Scientist: An arginine projects from a strand of our target, close to a glutamate on the neighbouring helix. The target is a CinA C-terminal domain-containing protein from an unclassified Porphyromonas, and the binder is a nanobody, numbered sequentially along its chain.

The target sequence is MEELIERIHTLCLKTKLTLATAESCTGGRLASLLTSISGASNVFRSGVIAYSADCKTSLLGVSADLITKHTVVSSEVAEAMACGVTQLIKADIGLATTGIAGPTGGTKQTPVGSVWIALNYREKTSSRLLHLSGNRAEIIEQTCHELLTELRQMLQTLADE

The starting nanobody is QVQLVETGGGLVQPGGSLRLSCTASGFISNVFRVTWYRQAPGKQRELVAVIYIKFGITNYTDSVRGRFTISRDNTKNMVYLQMNSLKPEDTAVYYCNVNSNSSWGQGTQVTVSS

Computed backbone of the complex, before any changes:
Amino acid sequence: MEELIERIHTLCLKTKLTLATAESCTGGRLASLLTSISGASNVFRSGVIAYSADCKTSLLGVSADLITKHTVVSSEVAEAMACGVTQLIKADIGLATTGIAGPTGGTKQTPVGSVWIALNYREKTSSRLLHLSGNRAEIIEQTCHELLTELRQMLQTLADE
Amino acid sequence: QVQLVETGGGLVQPGGSLRLSCTASGFISNVFRVTWYRQAPGKQRELVAVIYIKFGITNYTDSVRGRFTISRDNTKNMVYLQMNSLKPEDTAVYYCNVNSNSSWGQGTQVTVSS
Repeated sequence: MEELIERIHTLCLKTKLTLATAESCTGGRLASLLTSISGASNVFRSGVIAYSADCKTSLLGVSADLITKHTVVSSEVAEAMACGVTQLIKADIGLATTGIAGPTGGTKQTPVGSVWIALNYREKTSSRLLHLSGNRAEIIEQTCHELLTELRQMLQTLADE
Repeated sequence: QVQLVETGGGLVQPGGSLRLSCTASGFISNVFRVTWYRQAPGKQRELVAVIYIKFGITNYTDSVRGRFTISRDNTKNMVYLQMNSLKPEDTAVYYCNVNSNSSWGQGTQVTVSS
């Protein structure tokens, strides 16, 4: 993890890109990791913890209709969170997490460890569903690791252009 | 989940061209990237090219840069690898993969031989 954060920081400086986070199930852990390094303020601008459904609407502009149609554990809501935080913070990249960290709150359709990660860049948003195992803390940590790994790979590709 | 099928391989002379296709047999709306890999006999599987589907960002390994082009057909849900100026060293089984999935298809054989 520490090496991954250092690499993201270096790549963000090289590409001159800034970051914002929109967290639900990760509860601020993603922002904590991104700020764990000296000089993080050059890269990380701000994060929002939109933990309840109504706060996703009021803080990030996620449509209440979108939440009703798709639930908060969906690609649509995760992508809207990433887009919303990018616009709110005026960052270059928005990162979002929403899902079921457990041990309760799962269903047959959306079991514990079902987590959507999303990334917004240049007004385009991509997302992916994770299928994670472990306790609550392990699911949160794995979510952060997967999203930060996707970010690092994308930043590396941008840096090589 | 998503199943990918590689097609378009074949036997070609040095300097020739082939176009590989990576087609999805399922739903792929939730894809960050598609990557082409290749594996020559007795060698490790190596990255060839990558495309970030939504962002349109691409990259290549140095040995193919300027000769190979990765692209997407938005209307057909397909990813292509256009291979020009083919060399004997490009002989391998070519695989596509989505988001570094641990599952691999059968690949498509490319053979460059006079």

How do they meet?

Colleague: The binder's CDR1 lies along target strand residues S126 to R128 and reaches E150 on the helix. CDR2 spans strands and helix around the target's M154, while CDR3 touches the arginine, R128. Every structure and outcome we discuss is a computed prediction, not an assay result.

Scientist: In CDR2, the binder's N59 rests against target T157 and hydrogen-bonds to D160. Is the predicted effect of N59→R on affinity positive, negative, or null?

Colleague: Negative, so the starting design remains the current lead. Arginine still touches T157 and forms a salt bridge with D160. Those contacts don't explain the loss, though immobilising a long, flexible side chain may cost more than the charge pair returns.

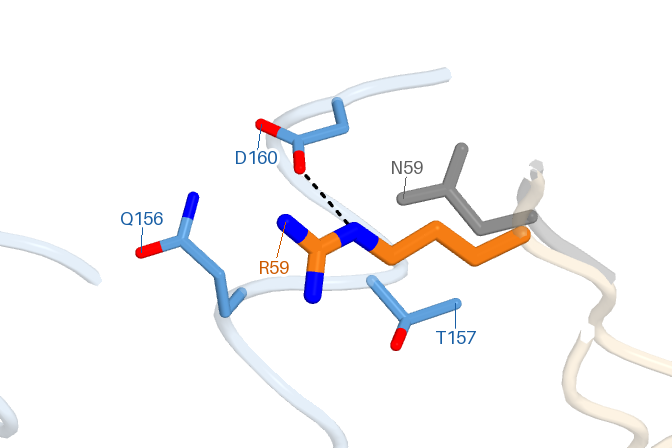
N59→R beside target Q156, T157 and D160, with the old side chain gray, the new one orange and target residues blue. In every panel, a dashed line is a polar contact in that particular model; some don't hold up in repeat predictions, and the text doesn't count them.

Scientist: The binder's F55 sits among target L119, Y121, K124, S126 and M154, and its N99 touches R128. Do F55→G and N99→R together impair predicted binding?

Colleague: Yes, severely, and the variant cannot be placed reliably on the target. Glycine removes a large hydrophobic ring, while arginine could bring positive charge near R128. Either replacement might be responsible.

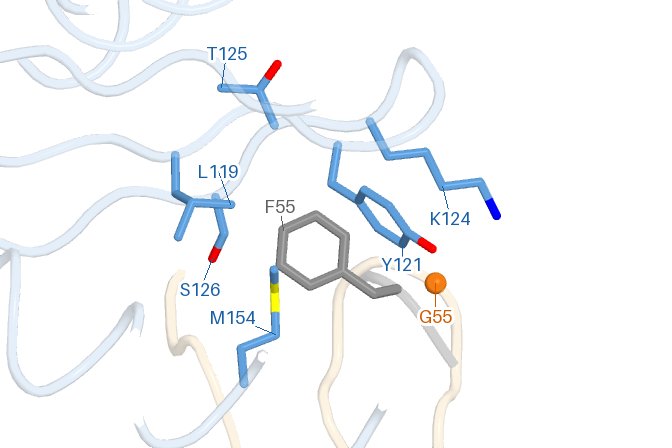
F55→G, laid onto the earlier pose, with target L119, Y121, K124, T125, S126 and M154.

Scientist: Also in CDR2, I57 contacts target Y121, T157 and L158. Does I57→M strengthen the modelled binding?

Colleague: Yes, it does, and this variant becomes the current lead. Methionine lies against M154 and L158, and the binder's F32 picks up a contact with target I117. An unbranched, flexible chain probably fits this hydrophobic face of the helix more easily.

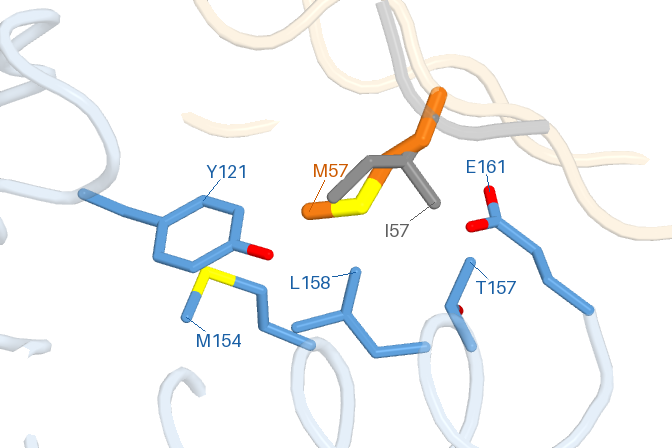
I57→M with target Y121, M154, T157, L158 and E161.

Scientist: That F32, in CDR1, now touches target I117, L119, S126, S127, R128 and E150. Would you label F32→S a predicted gain, loss, or neutral change?

Colleague: A large loss, with no dependable binding geometry. Small, polar serine presumably cannot fill the space between strands and helix that the ring occupies.

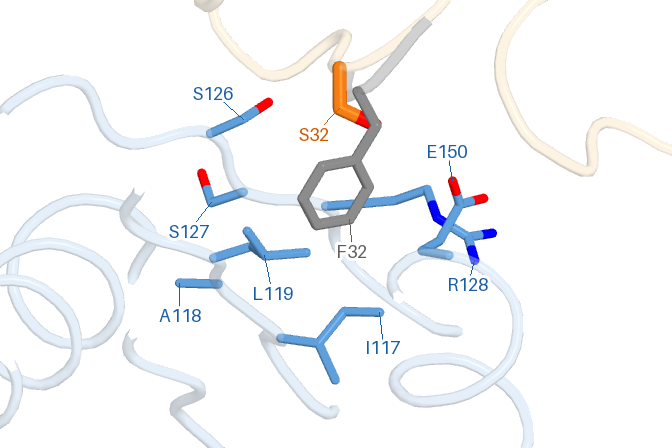
F32→S, laid onto the earlier pose, with target I117 to L119, S126 to R128 and E150.

Scientist: M57→G removes the binder side chain lying on target M154 and L158. Is that variant expected to bind more tightly than the current lead?

Colleague: No, far more weakly, and its position on the target is uncertain. Glycine offers the helix no hydrophobic side chain and may also loosen CDR2. M57 stays.

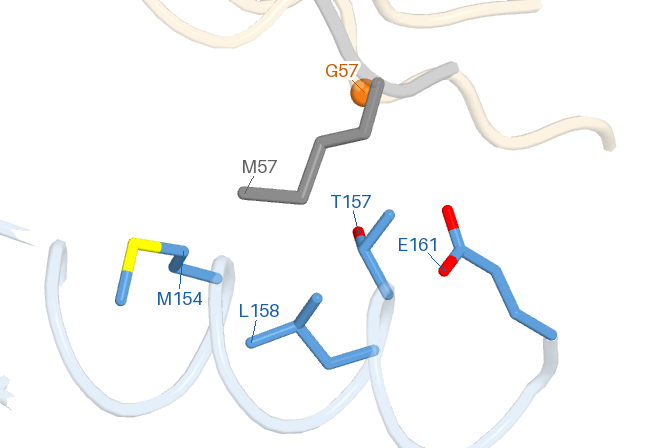
M57→G, laid onto the earlier pose, with target M154, T157, L158 and E161.

Scientist: F55→I, on its own, puts an aliphatic chain where the binder's ring meets the target strands and M154. Does predicted binding get worse or better?

Colleague: Much worse, most likely, and no trustworthy complex emerges. Hydrophobicity alone seems insufficient here. A shorter, branched chain probably lacks the reach and flat face of phenylalanine.

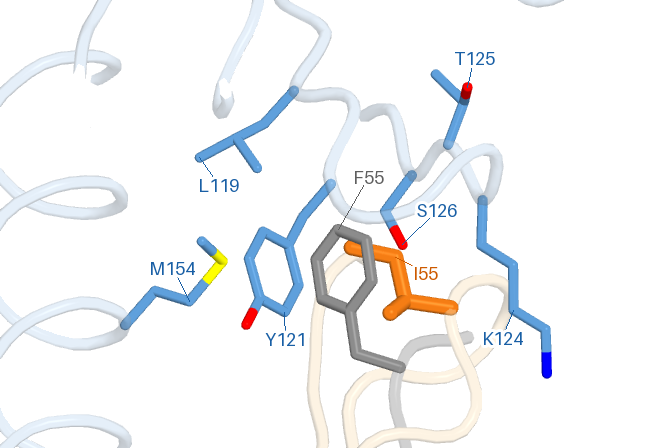
F55→I with target L119, Y121, K124, T125, S126 and M154.

Scientist: The binder's R33, in CDR1, forms a salt bridge with target E150 and a hydrogen bond with Q153. Its Y52, in CDR2, hydrogen-bonds to the backbone of Q153 and M154 and touches M154 and T157. Is the computed effect of R33→H with Y52→F positive, negative, or null?

Colleague: Positive, and both enter the current lead. H33 hydrogen-bonds to E150 and Q153 and leans on the latter, while F52 covers Q153, M154 and T157. The binder's M57 also reaches Y121, and its N59 settles against D160. Compact polar contacts beside a nonpolar ring may suit this helix, but this variant cannot apportion the credit.

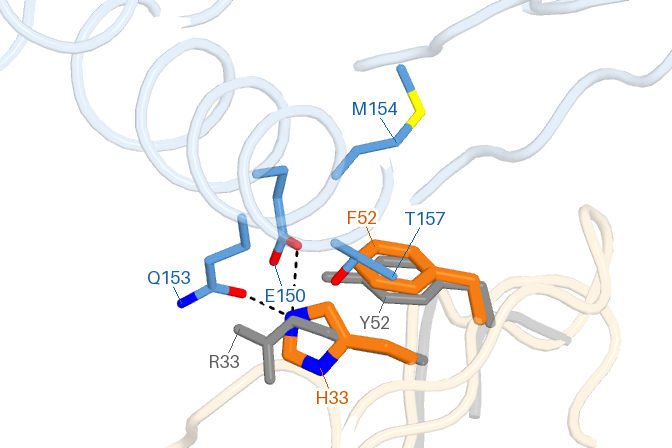
R33→H and Y52→F with target E150, Q153, M154 and T157.

Scientist: The binder's N59 now lies against target T157 and D160, keeping its hydrogen bond to D160. Does N59→H impair binding in the prediction?

Colleague: Yes, binding is impaired. Histidine only grazes those two residues, and the binder's H33 stops leaning on Q153. The rigid ring apparently cannot place a hydrogen-bond donor where the amide does.

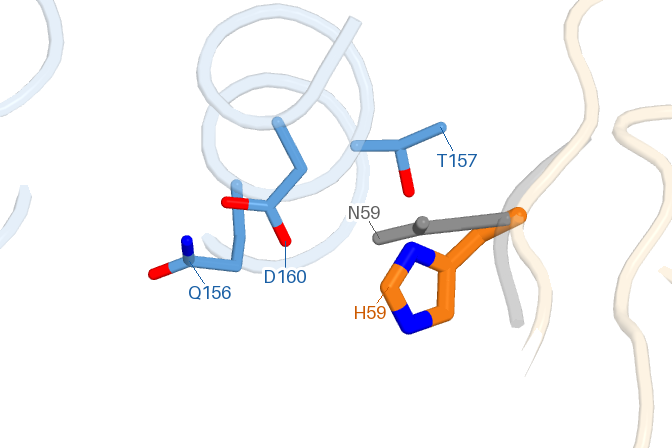
N59→H with target Q156, T157 and D160.

Scientist: In CDR2, K54 rests on target T125 and S126, and M57 now touches Y121, M154, T157 and L158. Do K54→R and M57→L strengthen predicted binding?

Colleague: No, it stays about the same, and neither is carried forward. R54 keeps lysine's contacts and adds a salt bridge to E79 and a hydrogen bond to the T125 backbone. L57 retains only L158. A polar gain may offset lost packing, or both replacements may matter little.

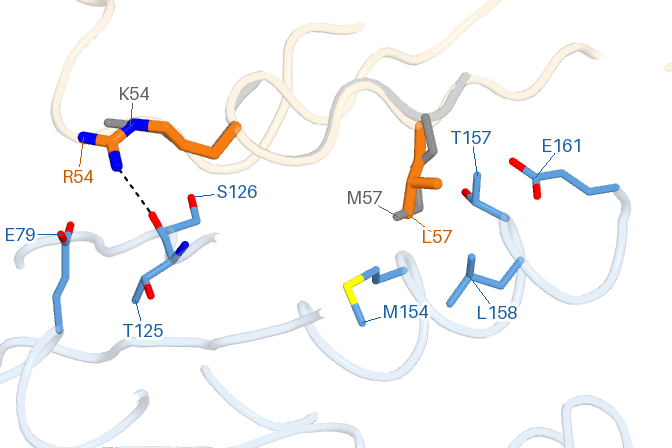
K54→R and M57→L with target E79, T125, S126, M154, T157 and L158.

Scientist: N59→L swaps the binder's amide, beside target T157 and bonded to D160, for a nonpolar group of similar shape. Is that a predicted gain, a loss, or neutral?

Colleague: A large loss. Leucine touches D160 but cannot hydrogen-bond to it. The binder's V31 also loses its backbone hydrogen bond to S126, and H33 loses hold of Q153. A mismatch at this edge may shift the wider interface.

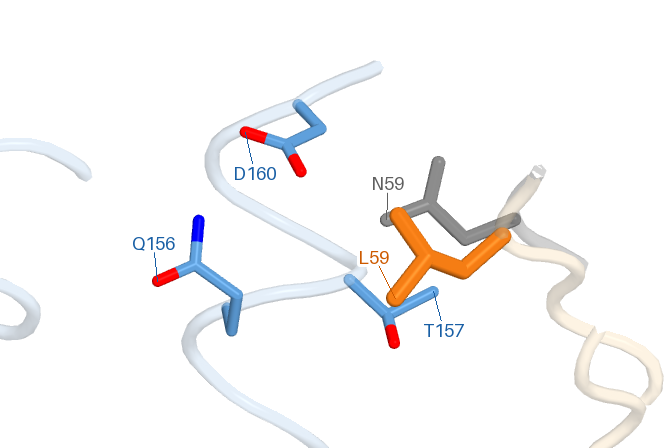
N59→L with target Q156, T157 and D160.

Scientist: In CDR3, N99 lies against the target's R128. Is the N99→D variant predicted to bind more tightly than the current lead?

Colleague: Yes, more tightly, and it takes over as the current lead. Aspartate keeps that contact and adds a salt bridge to R128 with little change in shape. The attraction probably outweighs having the target's negative E150 nearby. Elsewhere, the binder's F55 gains T125, while H33 no longer leans on Q153 but still hydrogen-bonds to it.

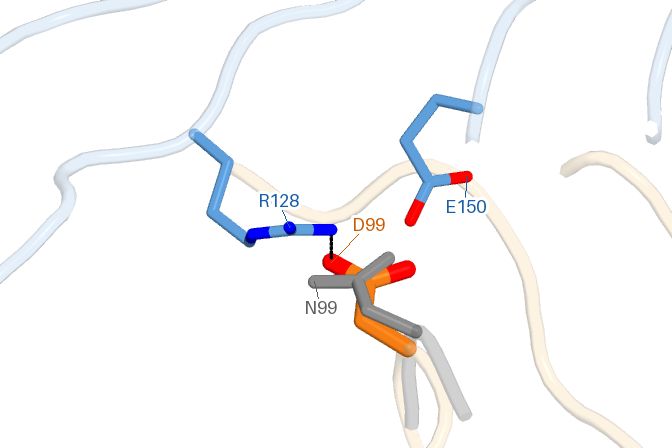
N99→D with target R128 and E150.

Scientist: With the binder's H33 hydrogen-bonded to target E150 and Q153, does modelled binding get worse or better with H33→F?

Colleague: Far worse, most likely. Phenylalanine touches both residues but bonds to neither. The backbone hydrogen bond between binder V31 and target S127 disappears, as do the contacts of F55 with T125 and M57 with Y121. Histidine's ring nitrogens seem to matter against these polar partners.

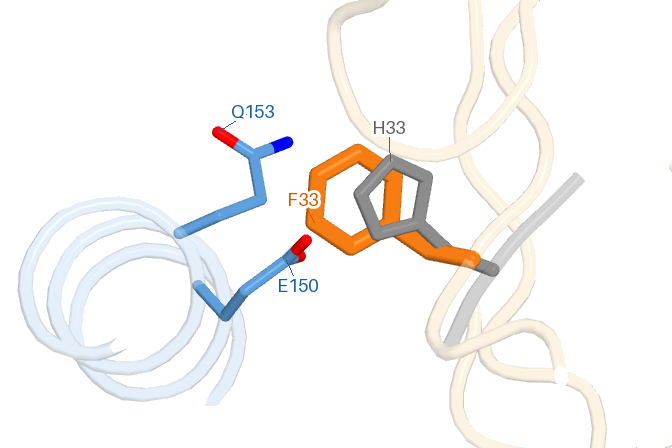
H33→F with target E150 and Q153.

Scientist: The binder's K54 touches target T125 and S126, and its D99 pairs with R128. Is the expected effect of K54→S with D99→W positive, negative, or null?

Colleague: Negative. S54 hydrogen-bonds to S126 and the T125 backbone, while W99 lies on R128 and E150 without a salt bridge. The binder's F32 gains A118, but N59 loses its packing against T157 and D160. Losing the charge pair is a plausible cause, although serine's share is unknown.

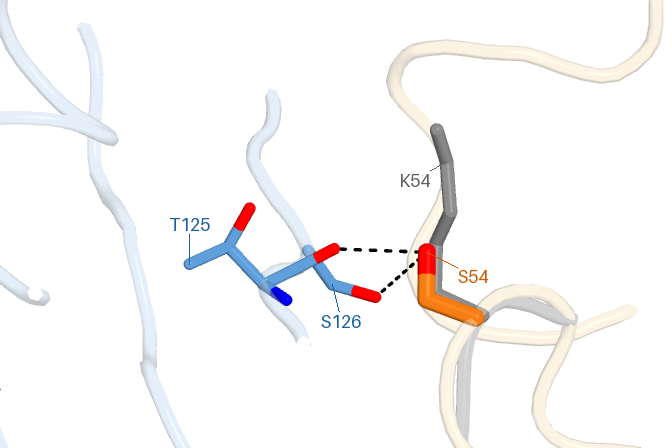
K54→S with target T125 and S126.

Scientist: F52→Y restores the hydroxyl to the binder ring covering target Q153, M154 and T157. Does it impair predicted binding?

Colleague: No, binding is left about the same, and the current lead keeps F52. Tyrosine regains its hydrogen bonds to the backbone of Q153 and M154 and still touches M154 and T157, while the binder's M57 loses Y121. The hydroxyl seems optional, which suggests that R33→H drives the earlier paired gain.

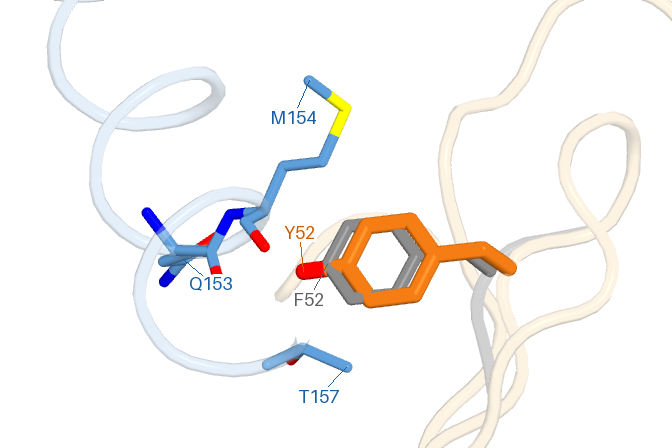
F52→Y with target Q153, M154 and T157.

Scientist: The binder's F32 reaches from target I117 and L119 across to E150, while S100 in CDR3 only brushes Q153. Would you label F32→V with S100→R a computed gain, loss, or neutral change?

Colleague: A large loss. V32 keeps only R128 and E150. R100 forms salt bridges with E146 and E150, touches T149 and hydrogen-bonds to Q153, but sits near the positive R128. The binder's D99 loses its salt bridge, and F55 loses T125. Shrinking position 32 probably hurts, as with serine, though arginine may contribute.

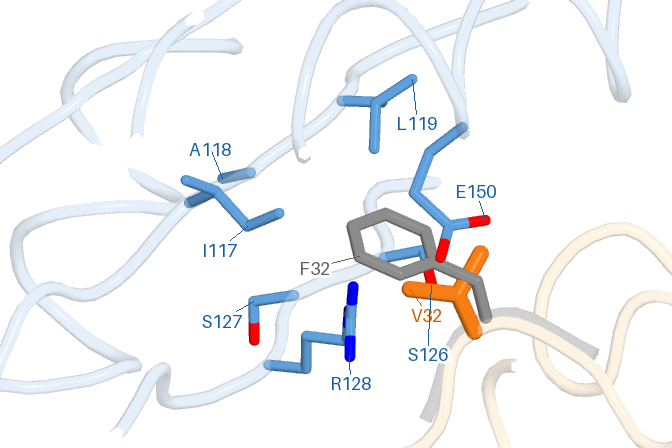
F32→V with target I117 to L119, S126 to R128 and E150.

Scientist: F52→T puts a small polar residue where the binder's ring meets target Q153, M154 and T157. Is this variant expected to bind more tightly than the current lead?

Colleague: No, much more weakly, and it has no reliable docked arrangement. Since phenylalanine and tyrosine fare alike, their broad ring is probably what this stretch of helix needs.

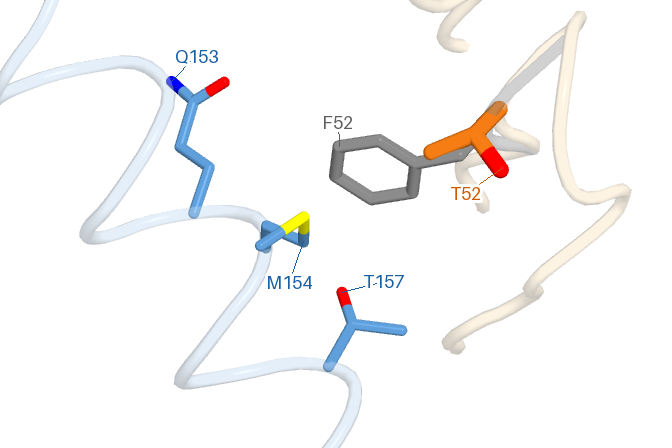
F52→T, laid onto the earlier pose, with target Q153, M154 and T157.

Scientist: The binder's F55 and M57 both touch target Y121 and M154, with F55 extending over the strands and M57 to T157 and L158. Does predicted binding get worse or better with F55→W and M57→K?

Colleague: Far worse, most likely, with no placement firm enough to read contacts from. Tryptophan may be too bulky, lysine may bring charge into a hydrophobic patch, or both. Neither is kept.

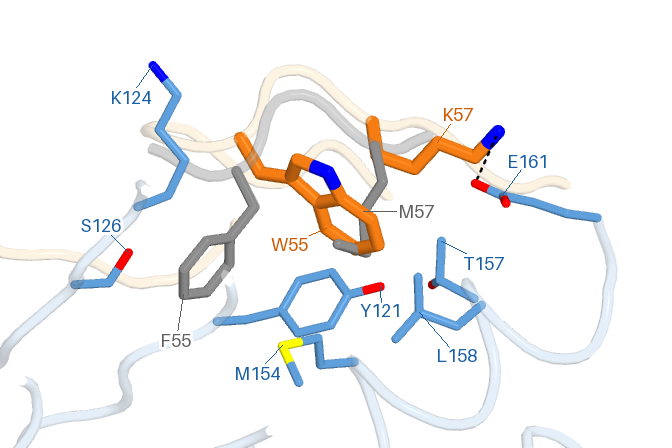
F55→W and M57→K with target Y121, K124, S126, M154, T157 and L158.

Scientist: Which design comes out best overall?

Colleague: The one carrying I57→M, R33→H, Y52→F and N99→D. It is predicted to bind far better than the start, and its interface is modelled with confidence.

Its sequence is QVQLVETGGGLVQPGGSLRLSCTASGFISNVFHVTWYRQAPGKQRELVAVIFIKFGMTNYTDSVRGRFTISRDNTKNMVYLQMNSLKPEDTAVYYCNVDSNSSWGQGTQVTVSS

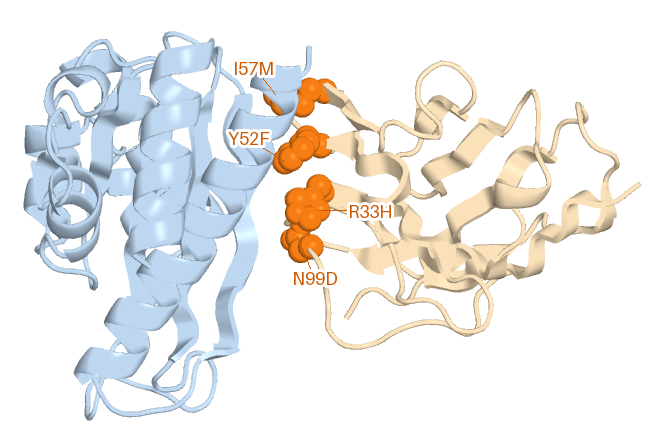
The whole final complex, with the target pale blue, the binder pale orange and side chains that differ from the start as orange spheres.

Scientist: What does this target want from a binder?

Colleague: The predictions favor a hydrophobic core spanning strands and helix. On the binder, that means phenylalanine at 32 and 55, phenylalanine or tyrosine at 52, and methionine at 57 against target M154 and L158. Leucine at 57 is tolerated, at least alongside arginine at 54.

Around that core, they favor compact polar side chains: histidine at 33 for target E150 and Q153, asparagine at 59 for D160, and aspartate at 99 for R128. The binder's V31 adds backbone hydrogen bonds along the strand.

They argue against removing the core rings, stripping the side chain from 57, or making 33 or 59 nonpolar. They also caution against trusting a new salt bridge by itself: predicted binding improves with the one at 99, where the side chain keeps its shape, but falls with the longer arginine at 59.